Designing a nanobody against a Ramlibacter surface antigen domain

This site mixes greasy side chains with charged and polar ones across helices, strands and loops. A binder has to cover the hydrophobic parts without burying polar groups that then lack a partner. The target is a surface antigen domain-containing protein from Ramlibacter, possibly just one domain of it, and the binder is a 113-residue nanobody. Nothing here is measured: the structures are computed, and each effect comes from comparing predicted interfaces.

Target sequence: MQPLAWTLLAGLGVACPLAWSQGVRSAQDTPLAMFDDEDIRLMQGAIQQALDSGQRVEWRNDKTRSRGTATPSPAATENCRNLAVENRHKSKVGNMKYQFCKVDGTWKAVS

Starting nanobody: DVQLVESGGGLVQPGGSLRLSCAASESIQRLPMMAWYRQGPGEQRELVAVIIFDDLTQYADSVKGRFTISRDNAKNMVYLLMSNLRPEDTAVYYCNRSVNSPWGQGTQVTVSS

Here is the predicted structure of the unmutated complex.
Amino acid sequence: MQPLAWTLLAGLGVACPLAWSQGVRSAQDTPLAMFDDEDIRLMQGAIQQALDSGQRVEWRNDKTRSRGTATPSPAATENCRNLAVENRHKSKVGNMKYQFCKVDGTWKAVS
Amino acid sequence: DVQLVESGGGLVQPGGSLRLSCAASESIQRLPMMAWYRQGPGEQRELVAVIIFDDLTQYADSVKGRFTISRDNAKNMVYLLMSNLRPEDTAVYYCNRSVNSPWGQGTQVTVSS
């Protein structure tokens, strides 16, 4: 029922050079690596505003084709908030998840 | 613009540790981001670690769990603590505030037995 010729061709024809390149690409593909000064300021402002308000904040920079969101959610204690950060640069997307707690009136990342 | 000078590189054995320093010519307190990049032989410069505000960090997958970025605003310093170093970490390391800011000379890290 299974022809051995298909198994042999698949096994012999695709000896994998792809494994050799996997370790080189990770940092070059993150949107944050491509953000200019204005992108970084917009992202920082969105994070601060989302933590303060408890509401999702979006930002956008059409010059660089960069954008992102900061999405807060409740944490177990009332002085903490979870924050999902999505960053985009052109077609590349990066996601990070953080927890912040308010210490002496200032939001501090705890994880 | 802020001038940045990298230091602390050197030759280290695999599994070893090294602490890189980045001295700024003026206050970095108002800079929203500081970052470390590296460039290996024949490669493009890549982001290694970033710190936003004083405490929001992100790392390249290849260094996560081994490298720690920090900043000391009072001393105008940014640090990269590197541990469990591997030959593939061999590169010139640069600090910067963004990709469109001027680059310094960097500091060479060589991991070899």

Numbering is sequential along each chain and follows no antibody scheme. Every change is in the binder, and each trial is compared with the working design, the best so far, which is initially the starting nanobody.

Trial 1 is R97->V/S98->L/V99->W in CDR3. R97 forms a salt bridge with target D37, though it also sits near the like charge of target R41. S98 touches target D36 and hydrogen-bonds to D37, and V99 rests on target M34. The modelled interaction gets much weaker, with no reliable pose to inspect. Plausibly, three hydrophobic side chains are poor company for two aspartates.

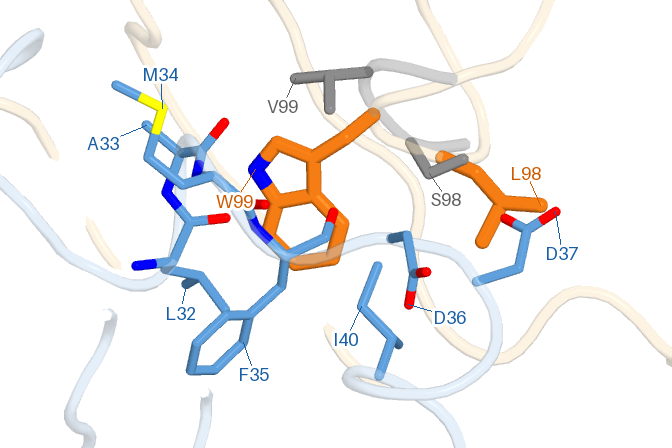
V99->W and S98->L, overlaid on the earlier pose near target M34, D36 and D37, with old side chains gray, new ones orange and target residues blue. Throughout, dashed lines are the polar contacts of just the one model drawn; only those that persist from model to model count as bonds in the text.

Trial 2, Q58->K/R97->A, alters a CDR2 glutamine lying against target M96 and the arginine paired with target D37. The result is a far weaker modelled interaction and an uncertain placement. Alanine cannot keep the salt bridge, but putting a charge beside methionine could also contribute.

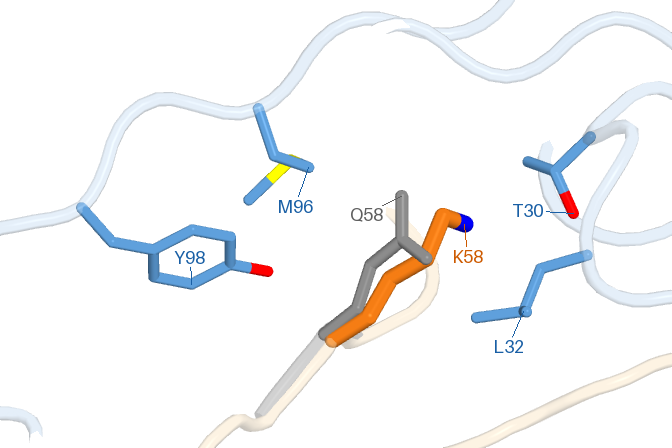
Q58->K, overlaid on the earlier pose beside target L32, M96 and Y98.

Trial 3 combines M33->I/F53->I/L56->F. M33 in CDR1 touches target I40. In CDR2, F53 covers target Q44 and I47, while L56 meets target Y98 and F100. The modelled interaction weakens sharply, and no dependable pose emerges. All three positions stay hydrophobic, so shape may be the problem.

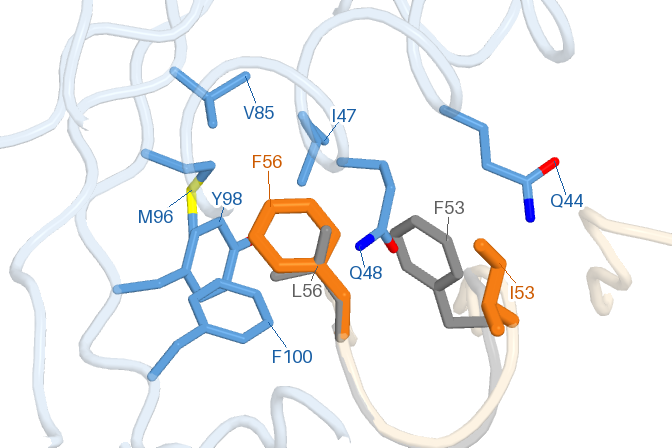
L56->F and F53->I, overlaid on the earlier pose near target Q44, I47, Y98 and F100.

Trial 4, M33->I/F53->L/Q58->V, changes the residues facing target I40, Q44/I47 and M96, respectively. The modelled interaction gets weaker. The placement is too uncertain for contacts to explain why, though M33->I is shared with the previous trial.

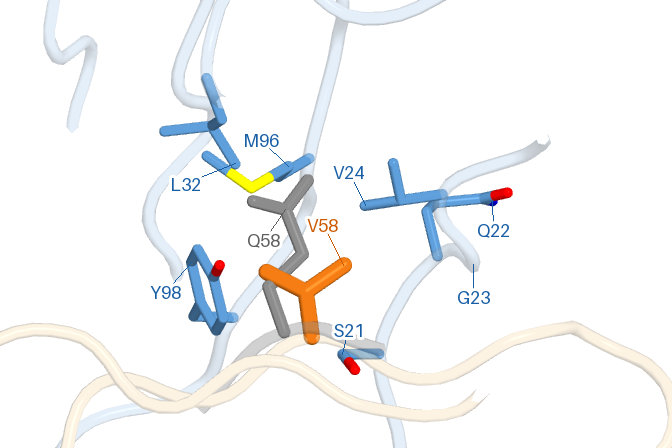
Q58->V, with target L32, M96 and Y98.

In trial 5, P32->Y/S98->M replaces a CDR1 proline resting on target I40 and Q44, along with the serine beside target D36 and D37. This weakens the modelled interaction and leaves the pose unresolved. Methionine cannot reproduce serine's hydrogen bond, and losing proline may loosen the loop.

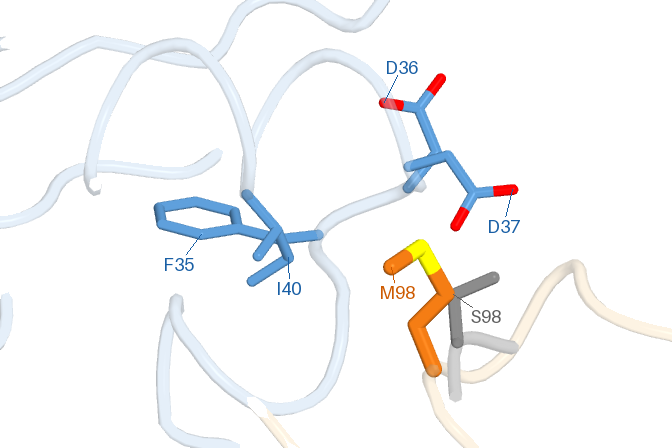
S98->M, with target F35, D36, D37 and I40.

Trial 6 is I52->E/F53->L. I52 in CDR2 sits against target L32 and M43, and its neighbour against target Q44 and I47. The modelled interaction is much weaker, again without a trustworthy pose. Burying a carboxylate between leucine and methionine is a likely cost, although the two changes cannot be separated.

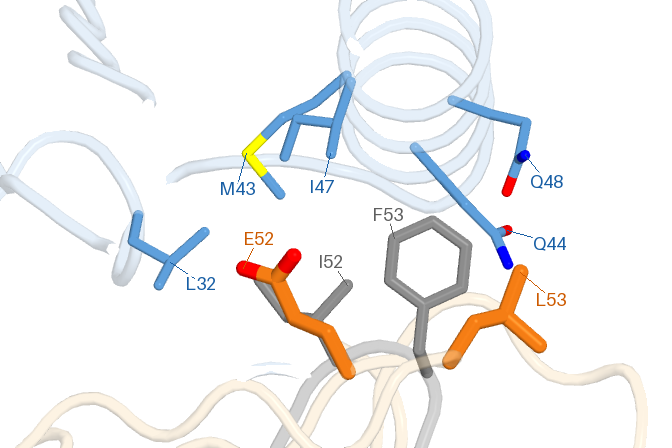
F53->L and I52->E, overlaid on the earlier pose near target L32, M43, Q44 and I47.

Trial 7, F53->W/T57->K, changes the ring over target Q44 and I47 and a CDR2 threonine whose backbone hydrogen-bonds to target Y98. The strength of the modelled interaction is essentially unchanged. In a shifted pose, W53 touches and hydrogen-bonds to target Q44, while K57 only grazes Y98 and binder S98 loses both aspartates. Gains and losses appear to cancel.

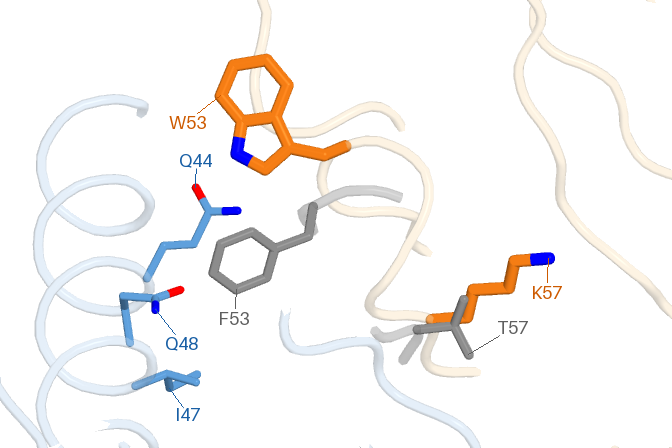
F53->W and T57->K, with target Q44, I47 and Q48.

Trial 8 is F53->Y/T57->S/R97->D, at the residues contacting target Q44/I47, Y98 and D37. A large weakening of the modelled interaction follows, and the binder has no convincing placement. Charge reversal is the obvious suspect, since it would set an aspartate against target D37.

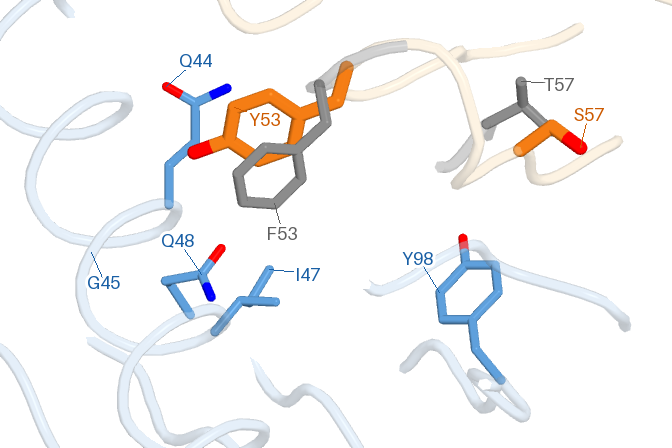
F53->Y and T57->S, with target Q44, I47 and Y98.

Trial 9, I52->V/S101->L, trims the side chain on target L32 and M43 and replaces a CDR3 serine that just brushes target D37. The modelled interaction holds about level. V52 only skims target Y98, and L101 finds no lasting partner. The pose shifts, bringing binder F53 onto target Y98 and F100, which may compensate for the lost packing.

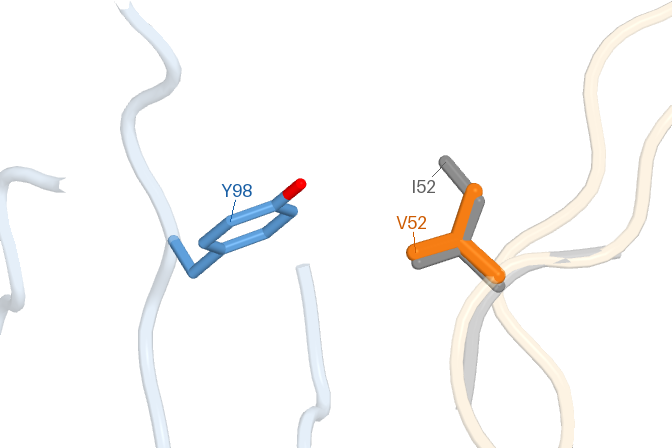
I52->V beside target Y98, with the old binder overlaid on the new pose.

Trial 10 is F53->N/S98->R/N100->D. F53 covers target Q44 and I47, S98 contacts target D36 and D37, and N100 in CDR3 touches D36. The modelled interaction gets much stronger, and this becomes the working design. N53 hydrogen-bonds to target Q44, R98 lies against D36 and forms a salt bridge with D37, and D100 has no steady contact. The pose also moves, bringing binder framework Y37 onto target A27 and A33 and breaking the hydrogen bond from binder D55 to the target A109 backbone. Amide pairing and added positive charge by the aspartates both make chemical sense, but no single change can take the credit.

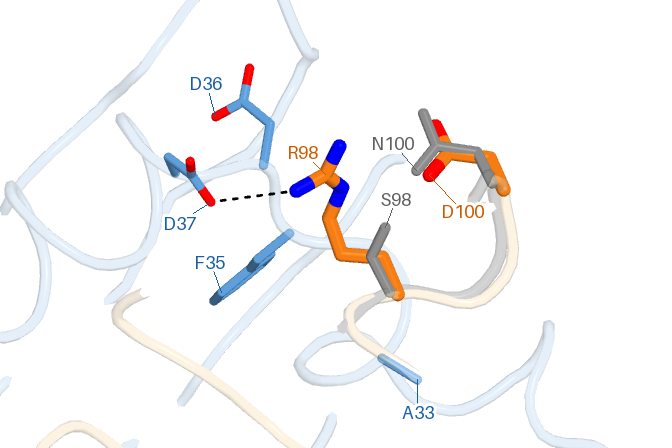
S98->R and N100->D near target F35, D36 and D37, with the old binder overlaid on the new pose.

Trial 11 adds L31->I/Q58->W. L31 in CDR1 has no regular target contact, while Q58 touches target M96. The modelled interaction strengthens, so both changes carry forward. W58 spans target L32 and M96, and binder L47 regains contact with target A33. Since I31 still has no regular partner, the broad indole covering hydrophobic surface is the likelier cause.

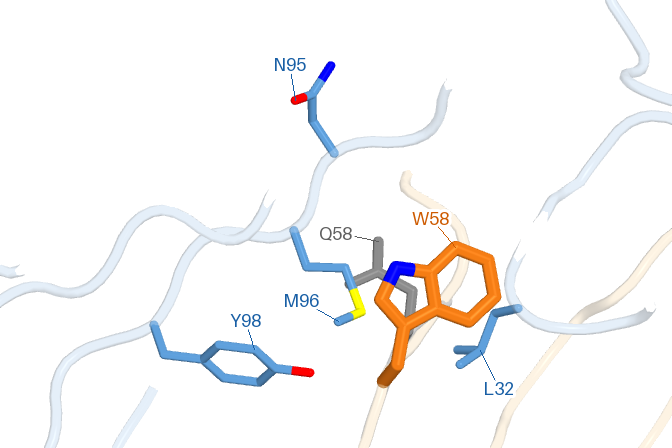
Q58->W, with target L32, N95, M96 and Y98.

Trial 12, L56->M/T57->F, changes the leucine on target Y98 and F100 and the threonine bonded through its backbone to Y98. Here the modelled interaction gets weaker. F57 keeps that bond, but M56 trades F100 for target M43 and I47. The pose shifts, and despite some new contacts, the binder framework loses others with target S26 and A27. Leucine may fit the aromatic pair better.

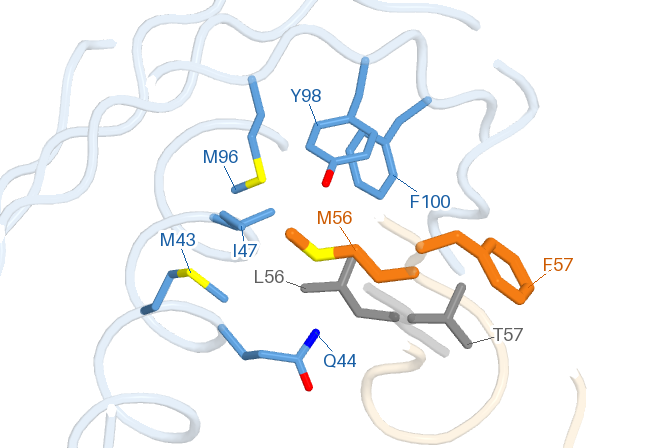
L56->M and T57->F, with target M43, I47, Y98 and F100.

Trial 13 is I52->T/L56->M/R98->I. In the working design, I52 now touches target I40 and Q44, L56 meets target Y98 and F100, and R98 lies along target D36. The modelled interaction becomes far weaker, with no credible pose. Removing positive charge by the aspartates and hydrophobic bulk at 52 could both matter.

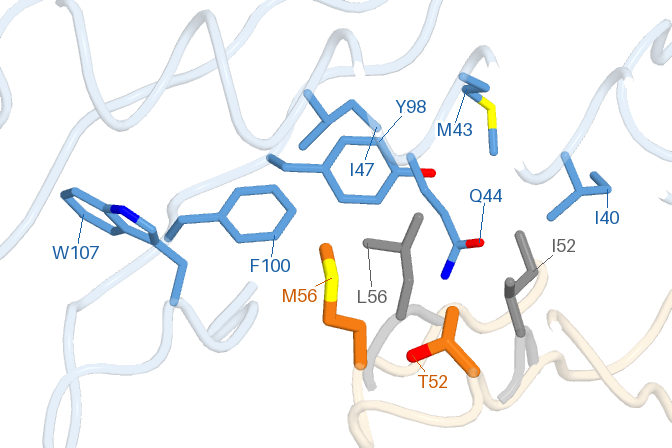
L56->M and I52->T, with target I40, M43, Q44, Y98 and F100.

Trial 14, W58->F/R97->S, changes the ring on target L32 and M96 and the arginine bridging to target D37. The outcome is a weaker modelled interaction. F58 keeps both partners and adds target Y98, whereas S97 makes no steady contact. That points to the missing salt bridge, consistent with the earlier substitutions at 97, though the smaller ring may contribute.

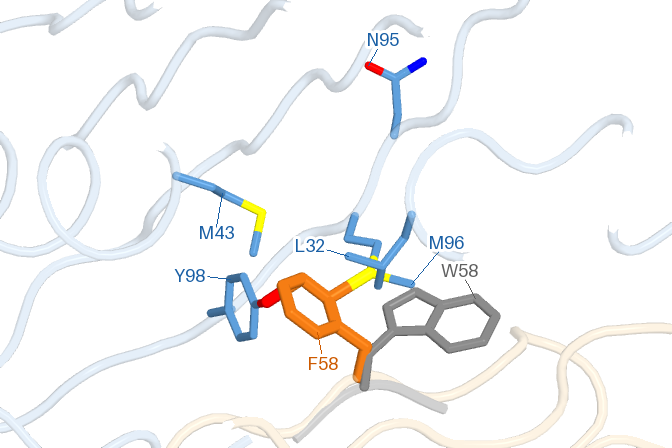
W58->F, with target L32, M96 and Y98.

Trial 15 pairs M33->I/L56->R. M33 currently rests on target L32 and I40, and L56 on target Y98 and F100. The modelled interaction weakens greatly. I33 keeps the same partners, but R56 leaves the aromatics to hydrogen-bond with target Q44 and Q48. Binder T57 loses its backbone bond to Y98, and binder R97 its salt bridge. The new hydrogen bonds apparently cannot repay those losses.

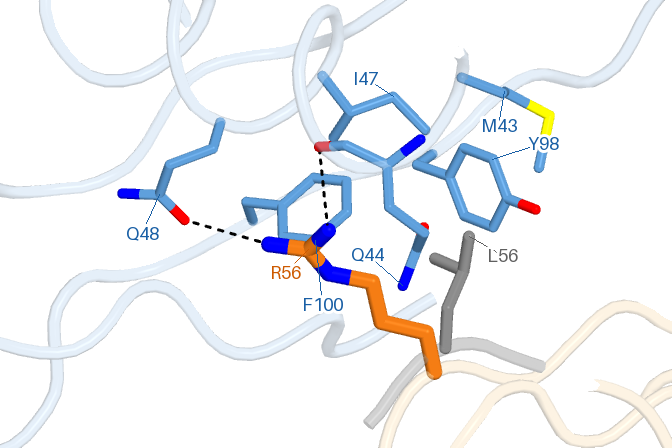
L56->R, with target Q44, Q48, Y98 and F100.

Trial 16 is M33->K/I52->F, replacing the methionine on target L32 and I40 and the isoleucine on target I40 and Q44. The modelled interaction gets stronger, and both changes are kept. K33 still touches I40 and now hydrogen-bonds to the backbone of target L32, A33 and F35. F52 covers target L32, I40 and M43, while binder Y37 and V99 give up contacts with target A33. Lysine probably suits this spot because its carbon chain packs while its amine reaches backbone carbonyls, and the phenyl ring may fill the hydrophobic patch better. Neither is tested alone.

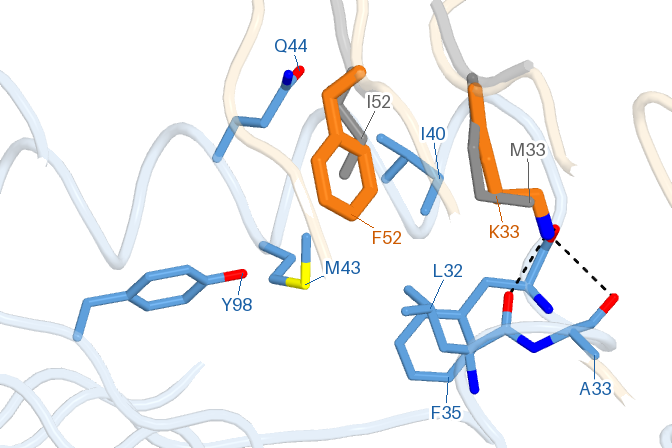
I52->F and M33->K, with target L32, A33, F35, I40 and M43.

The best design overall carries L31->I/M33->K/I52->F/F53->N/Q58->W/S98->R/N100->D. Its modelled interaction is much stronger than the starting one, and its interface is confidently predicted.

Final nanobody: DVQLVESGGGLVQPGGSLRLSCAASESIQRIPKMAWYRQGPGEQRELVAVIFNDDLTWYADSVKGRFTISRDNAKNMVYLLMSNLRPEDTAVYYCNRRVDSPWGQGTQVTVSS

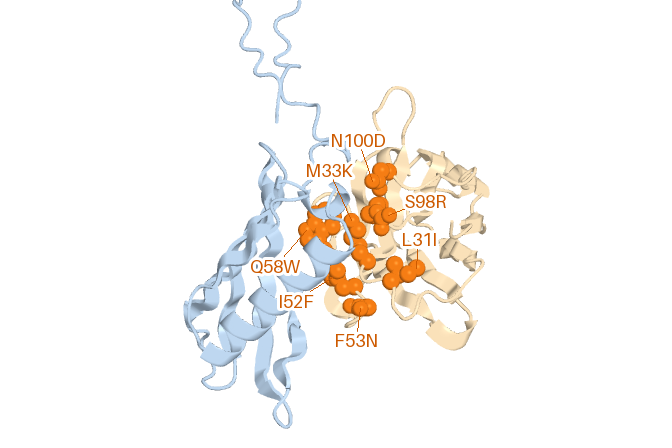
The final complex, with the target pale blue, the binder pale orange and side chains that differ from the start as orange spheres.

For this target, the predictions favor hydrophobic packing from CDR2: phenylalanine at binder 52 over target L32, I40 and M43, leucine at 56 against target Y98 and F100, and tryptophan at 58 across target L32 and M96. Around that core they favor arginines at binder 97 and 98 for target D36 and D37, lysine at 33 for the backbone of the neighbouring loop, and asparagine at 53 for target Q44. The best model also retains the backbone bond from binder 57 to target Y98 and framework contacts with target V24, S26 and A27.

The predictions disfavor variants that replace R97 or L56, or that put a hydrophobic residue at binder 98, a polar or acidic one at 52, or isoleucine at 33. Because every trial combines changes, these preferences are inferred from patterns across variants, and real binding remains untested.